Replacements in a minibinder against a Metamycoplasma redoxin domain-containing protein

The target was a redoxin domain-containing protein from Metamycoplasma.

Target sequence: MCNCQNNKLITNLIDSEIINFETKAYQKNKGVFDFNINNIKNSEGKWTILFFYPANFTSLCNSEVLDLNAILSDIEKDNIQAFVASCDSVHSHFAFANSSEQNKQINLTFIDDKNSKIARSLGIYNFDNGLSYRGTFIISPEGIIKAYEIHDFKIGRDVKEDFRKAKAARYVANNNNSACSIKEVGRQ

Starting binder sequence: PSRIHRVREELHRKIDEYYEKKERVERDGARGRASRRDEEELERMAAEIKALIKENAELFDAL

Backbone model:
């Protein structure tokens, strides 16, 4: 079934709500657990960085995941949550996370999007190769997308910019939707 | 489907088989000990997964 209208007609995700979903996730200390929309939507004021990467066991994806993990403590101290996702099963995530001593240090939560439902809803699924593009989505506690970037498969991301986007979006929301420049976020 | 798509499907199949075996071994280990044969089989299955990744490293290194 060709769903060109759903994928090609989504020209701007800003102010759209992330879809309802139910899946599994892996995290080092929790193991495999149920993960759904209510892990993103919350009453604690936590903004979400949802970080899609193409595939487990690949060099650029591994480096990006490690880069995000390196700032995860700072992200969480700032009452923001970060999740990584790919079109891989939760068992593949476990295997990937345990594939090297370096990866065993990862504390990020890996979301199973093997059925590509989330990636397709975000317009980042490539039907020819079965992978997602490198998409990062900044999502409010109410589940609303407020900023995002999408990179081609070989163009890596700057995870510090993703963290900056989340802080900026939260600042705007908390300050009666007043505009936020990079200088205002940096002034604290 | 593309070659990386086919390789990834095979990889997922092998990973699923590994975890199905691992879960069975843990349930059947109600005697309180993992058997040596079961541990060796799980190690062999894990090695096959690593080999599949290594054999196709050119595809995976492109990402």
């Amino acid at each position: 079934m060709c769903n060109c209208q759903n994928n090609k007609l989504i020209t701007n995700l800003i102010d759209s709500e992330i879809i309802n979903f139910e899946t599994k996730a892996y995290q080092k200390n929790k193991g495999v657990f149920d993960f759904n929309i209510n892990n993103i939507k919350n009453s604690e004021g936590k903004w979400t960085i949802l970080f899609f990467y193409p595939a487990n066991f690949t060099s650029l994806c591994n480096s990006e995941v490690l880069d995000l993990n390196a700032i995860l403590s700072d992200i969480e101290k700032d009452n923001i949550q970060a999740f990584v996702a790919s079109c891989d099963s939760v068992h593949s995530h476990f295997a990937f996370a345990n594939s090297s001593e370096q990866n065993k240090q990862i504390n990020l939560t890996f979301i199973d999007d093997k059925n590509s439902k989330i990636a397709r809803s975000l317009g980042i699924y490539n039907f020819d190769n079965g992978l997602s593009y490198r998409g990062t989505f900044i999502i409010s506690p109410e589940g609303i997308i407020k900023a995002y970037e999408i990179h081609d498969f070989k163009i890596g991301r700057d995870v510090k910019e993703d963290f900056r986007k989340a802080k900026a979006a939260r600042y705007v929301a908390n300050n009666n939707n007043s505009a936020c420049s990079i200088k205002e976020v940096g002034r604290q | 489907p593309s070659r990386i798509h086919r390789v990834r499907e095979e990889l997922h199949r092998k990973i699923d088989e590994y975890y199905e075996k691992k879960e069975r071994v843990e349930r059947d280990g109600a005697r309180g000990r993992a058997s040596r044969r079961d541990e060796e089989e799980l190690e062999r299955m894990a090695a096959e997964i690593k080999a599949l990744i290594k054999e196709n490293a050119e595809l995976f290194d492109a990402l």

All structures and binding effects here are model predictions, and experiments might show otherwise.

The first mutant carried R8L, in the binder's first helix. R8 had contacted target A55 and L131, hydrogen-bonded to the C87 backbone and formed a salt bridge with D88. The replacement was predicted to hurt binding severely relative to the starting design, which served as the reference. No reliable pose emerged, possibly because leucine cannot supply the polar interactions.

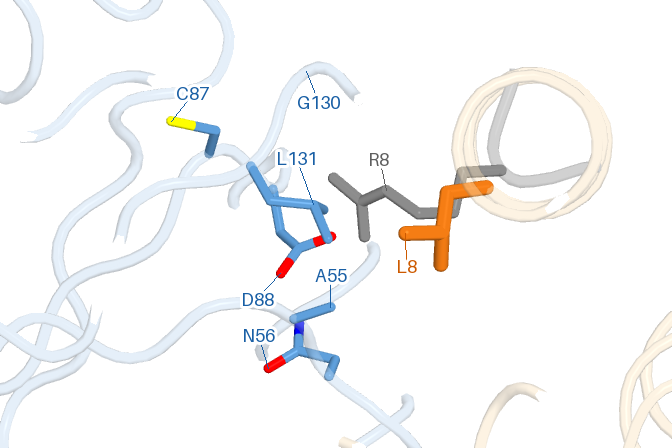
R8L near target A55, C87, D88 and L131, with the old side chain gray, the new one orange and target residues blue. Only one of the repeated predictions is pictured each time, with dashes for its possible hydrogen bonds; the description keeps to bonds found in a majority of the models.

R8Y replaced the same arginine with an aromatic residue. According to the prediction, it made the binder worse at holding the target. Tyrosine still met target A55 and L131 but bonded to the N56 backbone, which apparently did not compensate for losing C87 and D88.

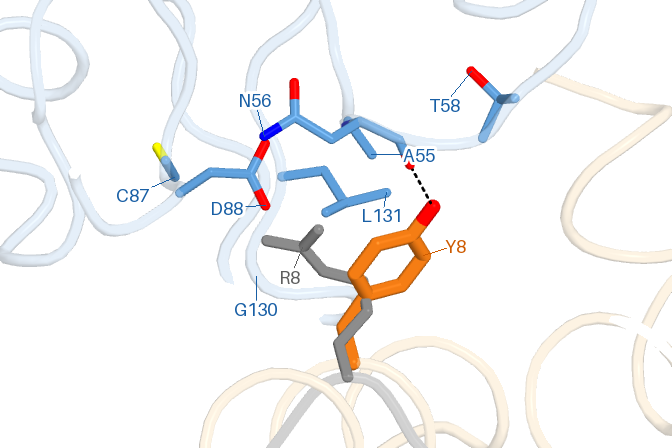
R8Y among target A55, N56, C87, D88 and L131.

Y19E changed a first-helix residue that lay against target H91 and F94. Given this replacement, the binder was expected to bind far worse. Glutamate reached both residues, suggesting that the cost came from placing a negative charge against this aromatic patch.

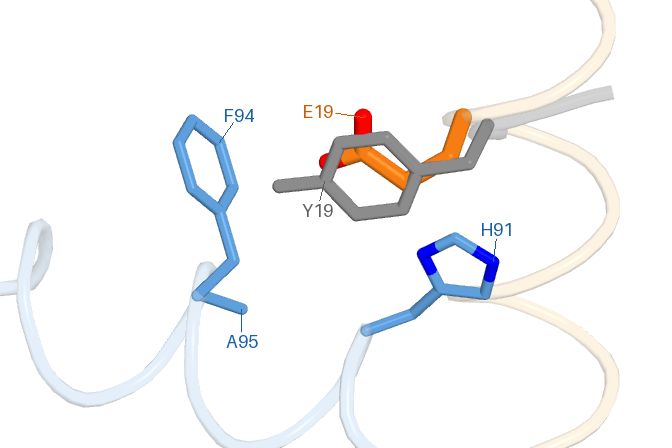
Y19E beside target H91, F94 and A95.

The next mutant combined L11W and L63D. Binder L11 had touched target F57, while the terminal L63 had contacted T58 and F153 and hydrogen-bonded through its backbone to T58, L60, C61 and R134. With both applied, predicted binding went down. W11 still met F57, but binder I15 no longer did, and D63 had no lasting contact. Crowding, loss of the terminal anchor or both could have been responsible.

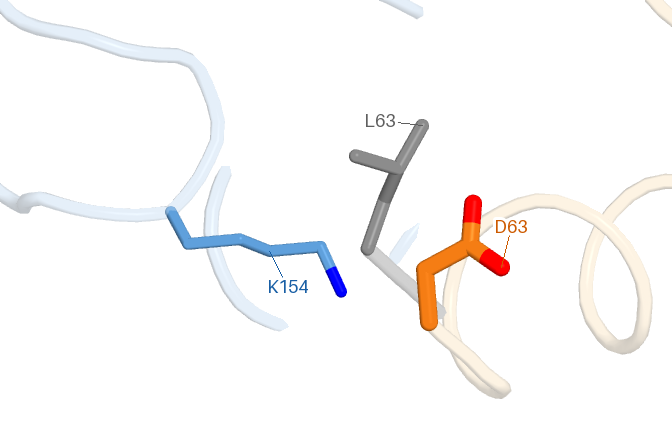
L63D near target K154, with the old binder laid onto the new pose.

R8L was then paired with Y19V, altering the residues that faced target C87 and D88, and H91 and F94, respectively. The computed call was that binding was down. L8 retained only nonpolar contacts, with target A55 and L131, and V19 reached only H91. The contacts did not explain why the pair fared less badly than R8L alone.

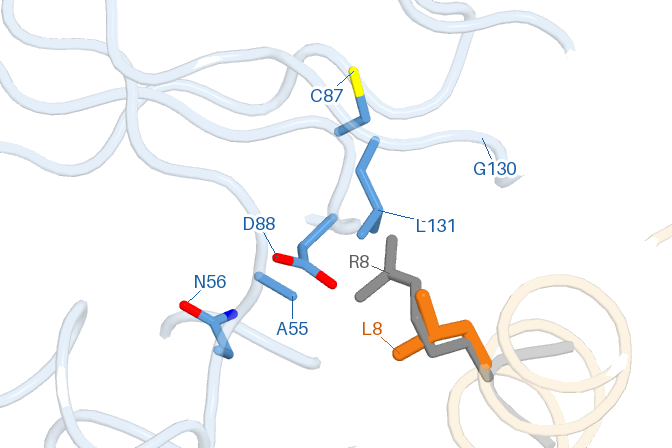
R8L near target A55, C87, D88 and L131.

E23A shortened a first-helix residue that only grazed target H91. As a result, predicted affinity was neither gained nor lost. Alanine made no lasting contact, and the glutamate had probably contributed little.

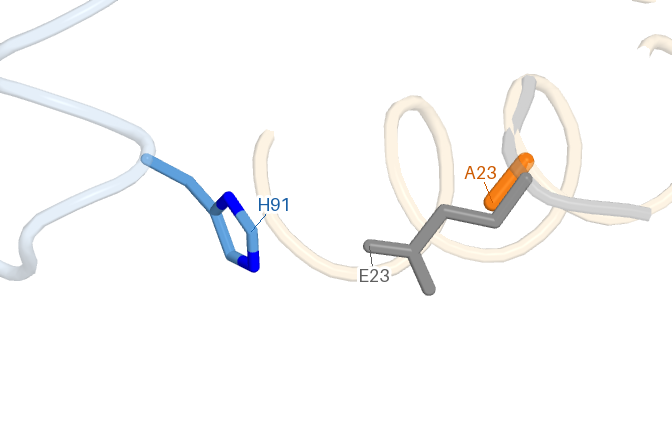
E23A near target H91.

H12N altered a first-helix residue that contacted target D88, S89 and K114 and hydrogen-bonded to D88 and the S89 backbone. It left predicted binding about unchanged. Asparagine preserved those hydrogen bonds, and binder D16 took over from E9 as the salt-bridge partner of target K114. The histidine ring thus seemed dispensable.

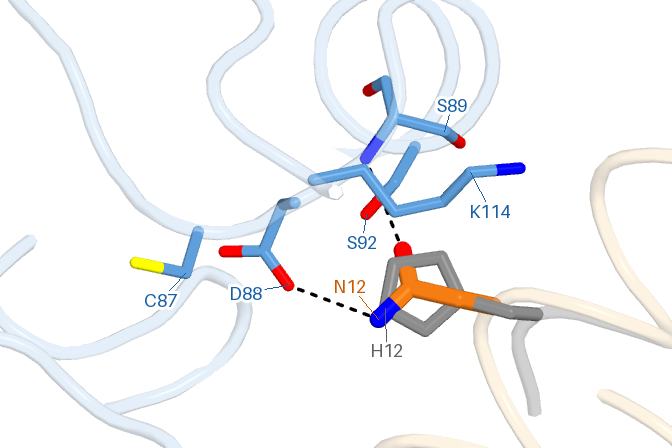
H12N beside target D88, S89 and K114.

H5S and Y19T were introduced together. Binder H5 had rested against target N129 and G130, and Y19 against H91 and F94. According to the prediction, the mutant held the target about as well as the reference. S5 merely brushed N129, and T19 kept only H91. Position 19 therefore appeared to tolerate a small neutral residue, at least in this pairing.

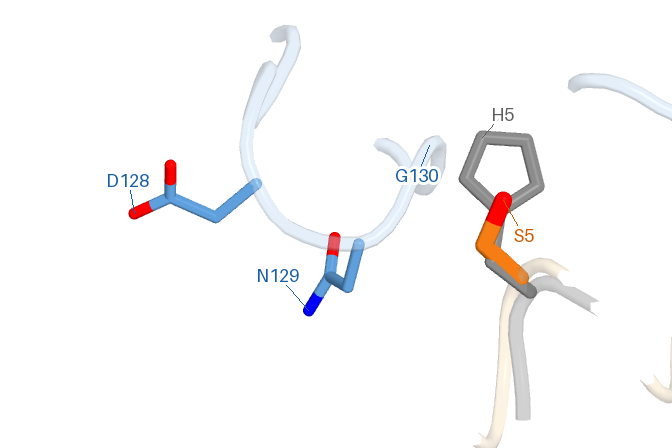
H5S near target D128, N129 and G130.

F60I and L63A changed the end of the second helix and the tail, where both old residues touched target T58 and L63 also met F153. Given these replacements, the binder was expected to bind much as before. I60 contacted target T58 and L131, and the A63 backbone bonded to K154. The new contacts may have offset the loss of the original tail attachment.

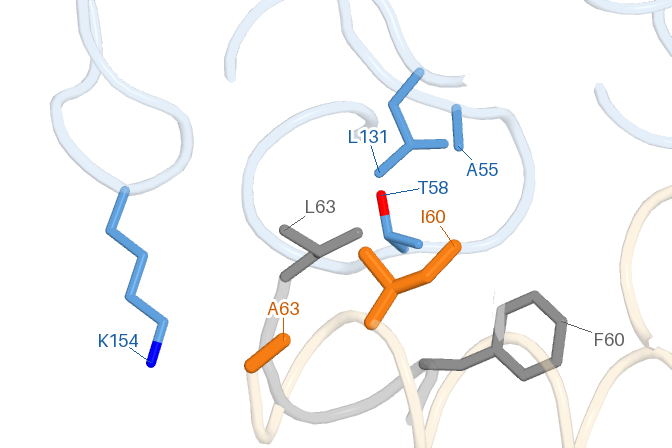
L63A and F60I near target T58, L131 and K154, with the old binder laid onto the new pose.

I53E placed a charge on a second-helix residue that lay against target F57. When it was applied, modelled binding stayed flat. Glutamate still touched F57, while binder L11 and I15 lost that contact. Binder F60 gained target P54 and L131, perhaps balancing the loss.

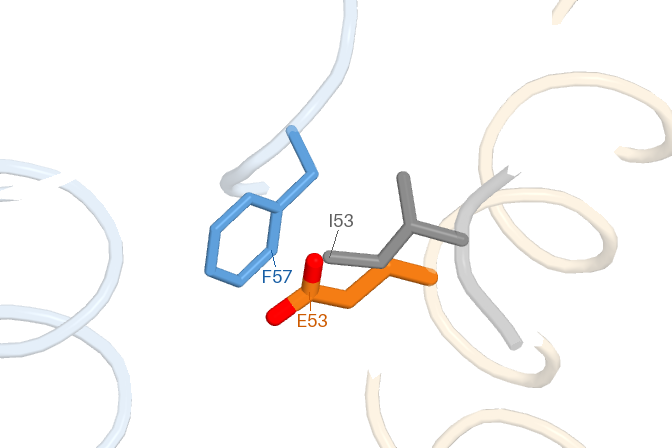
I53E beside target F57.

I53W put a larger side chain at the same contact with target F57. Here the computed call was that binding was down. Tryptophan met F57, but binder L11 and I15 lost it and R8 lost target A55. Bulk was a plausible cause, although similar losses at F57 had been tolerated with I53E.

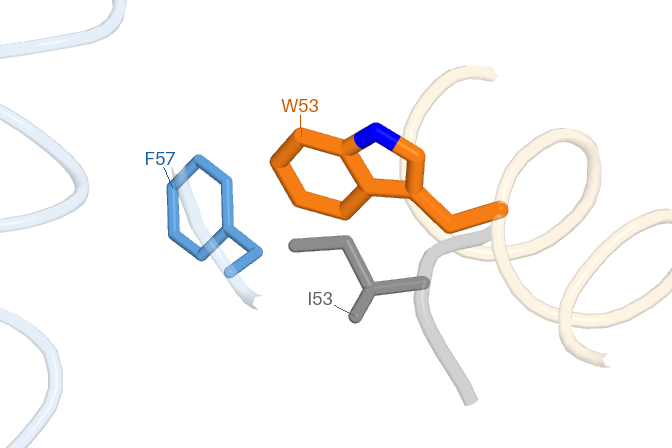
I53W beside target F57.

R8H returned to the arginine that engaged target A55, C87, D88 and L131. As a result of this replacement, predicted affinity was gained, and the mutant became the reference. Histidine kept the C87 backbone hydrogen bond and the L131 contact without the salt bridge. Binder S2 newly bonded to target N129, and H5 to the F127 backbone. A compact residue able to bond to C87, as leucine and tyrosine had not, may have seated the start of the helix better.

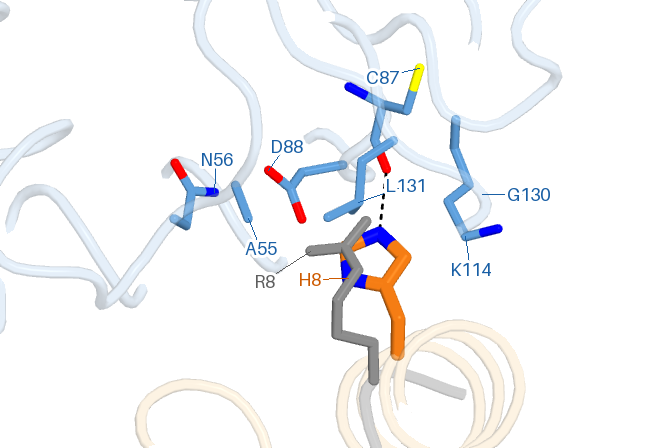
R8H among target A55, C87, D88 and L131.

L11I and I53L were made on the R8H reference, in which L11 grazed target F57 and I53 lay against it. The pair was predicted to hurt binding. L53 retained F57, whereas I11 had no lasting contact. Altered branching may have spoiled the fit around the ring, but neither replacement was tested alone.

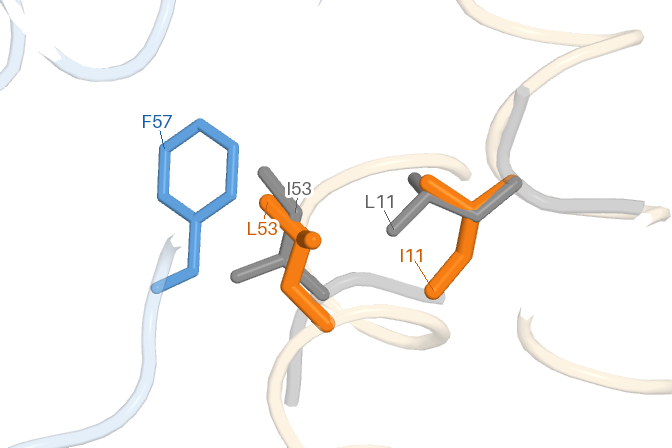
I53L and L11I around target F57.

The next mutant combined I4L and A57D. Binder I4 had contacted target N129 and L131, and A57, in the second helix, had lightly touched F57 and T58. According to the prediction, the pair made the binder worse at holding the target. L4 kept the same partners and D57 additionally brushed S59, so the contacts offered no clear explanation.

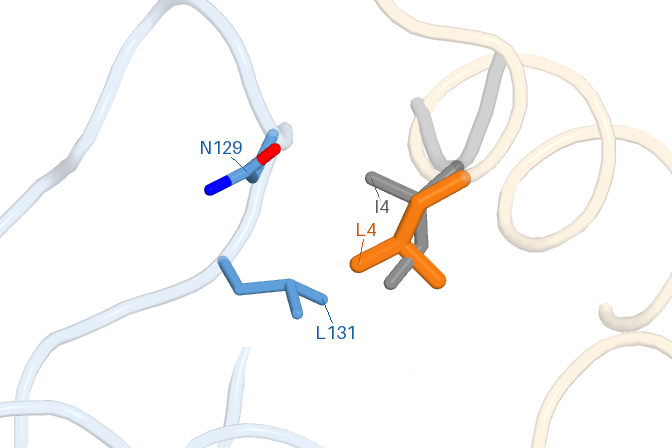
I4L beside target N129 and L131.

H12N was revisited on the R8H reference, together with E20F. Binder H12 had bonded to target D88 and the S89 backbone and also touched S92 and K114, while E20 had no lasting contact. Given both replacements, the binder was expected to bind better, and this mutant became the reference. N12 kept the hydrogen bonds, binder H8 settled against target C87, and S2 against D128. F20 stayed clear of the target. Because H12N had been neutral in the starting design, the gain could have reflected E20F, cooperation with H8, or both.

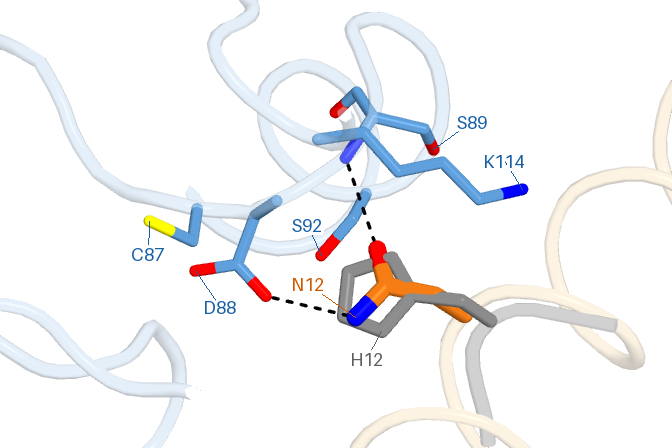
H12N beside target C87, D88, S89 and K114.

A57Q lengthened the binder alanine that skimmed target F57 and T58. When it was applied, predicted binding went down, and the reference was retained. Glutamine only grazed F57. Binder F60 lost target P54 and L131, and H5 lost its bond to F127, despite new contacts from L11 and L63. Taken with the A57D mutant, this suggested that a larger polar side chain fitted poorly here.

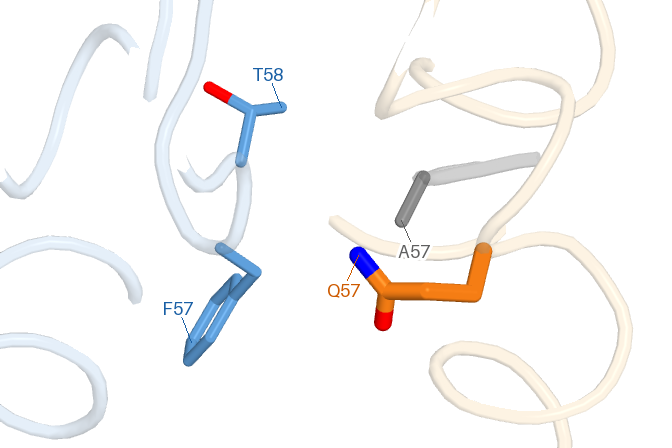
A57Q near target F57 and T58.

The best design overall carried R8H, H12N and E20F. It was predicted to bind far better than the starting design, with a confidently modelled interface.

Final binder sequence: PSRIHRVHEELNRKIDEYYFKKERVERDGARGRASRRDEEELERMAAEIKALIKENAELFDAL

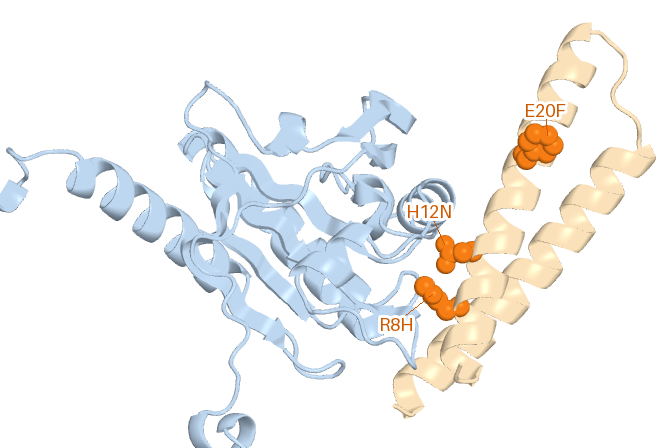
The final complex, with the target pale blue, the binder pale orange and the side chains that differ from the start as orange spheres.

The predictions favored a first helix that presented compact polar side chains to the target's C87 to S89 loop. Histidine at binder position 8 bonded to the C87 backbone and, in the final design, to D88. Histidine or asparagine at position 12 bonded to D88 and S89. On either side, binder S2, I4 and H5 engaged target F127 to L131, and D16 bonded to S89 and H91 and paired with K114. Binder F20 was retained without a demonstrated role.

Nonpolar contacts completed the modelled interface. Binder I15 and I53 flanked target F57, Y19 covered H91, F94 and A95, and F60 and L63 lay against F153, with F60 also reaching P54, T58 and L131. The predictions favored keeping position 19 uncharged and position 57 small, and disfavored leucine or tyrosine at 8, glutamate at 19, tryptophan at 53 and glutamine at 57. L11W with L63D, L11I with I53L, and I4L with A57D were disfavored as pairs, with the individual contributions unresolved.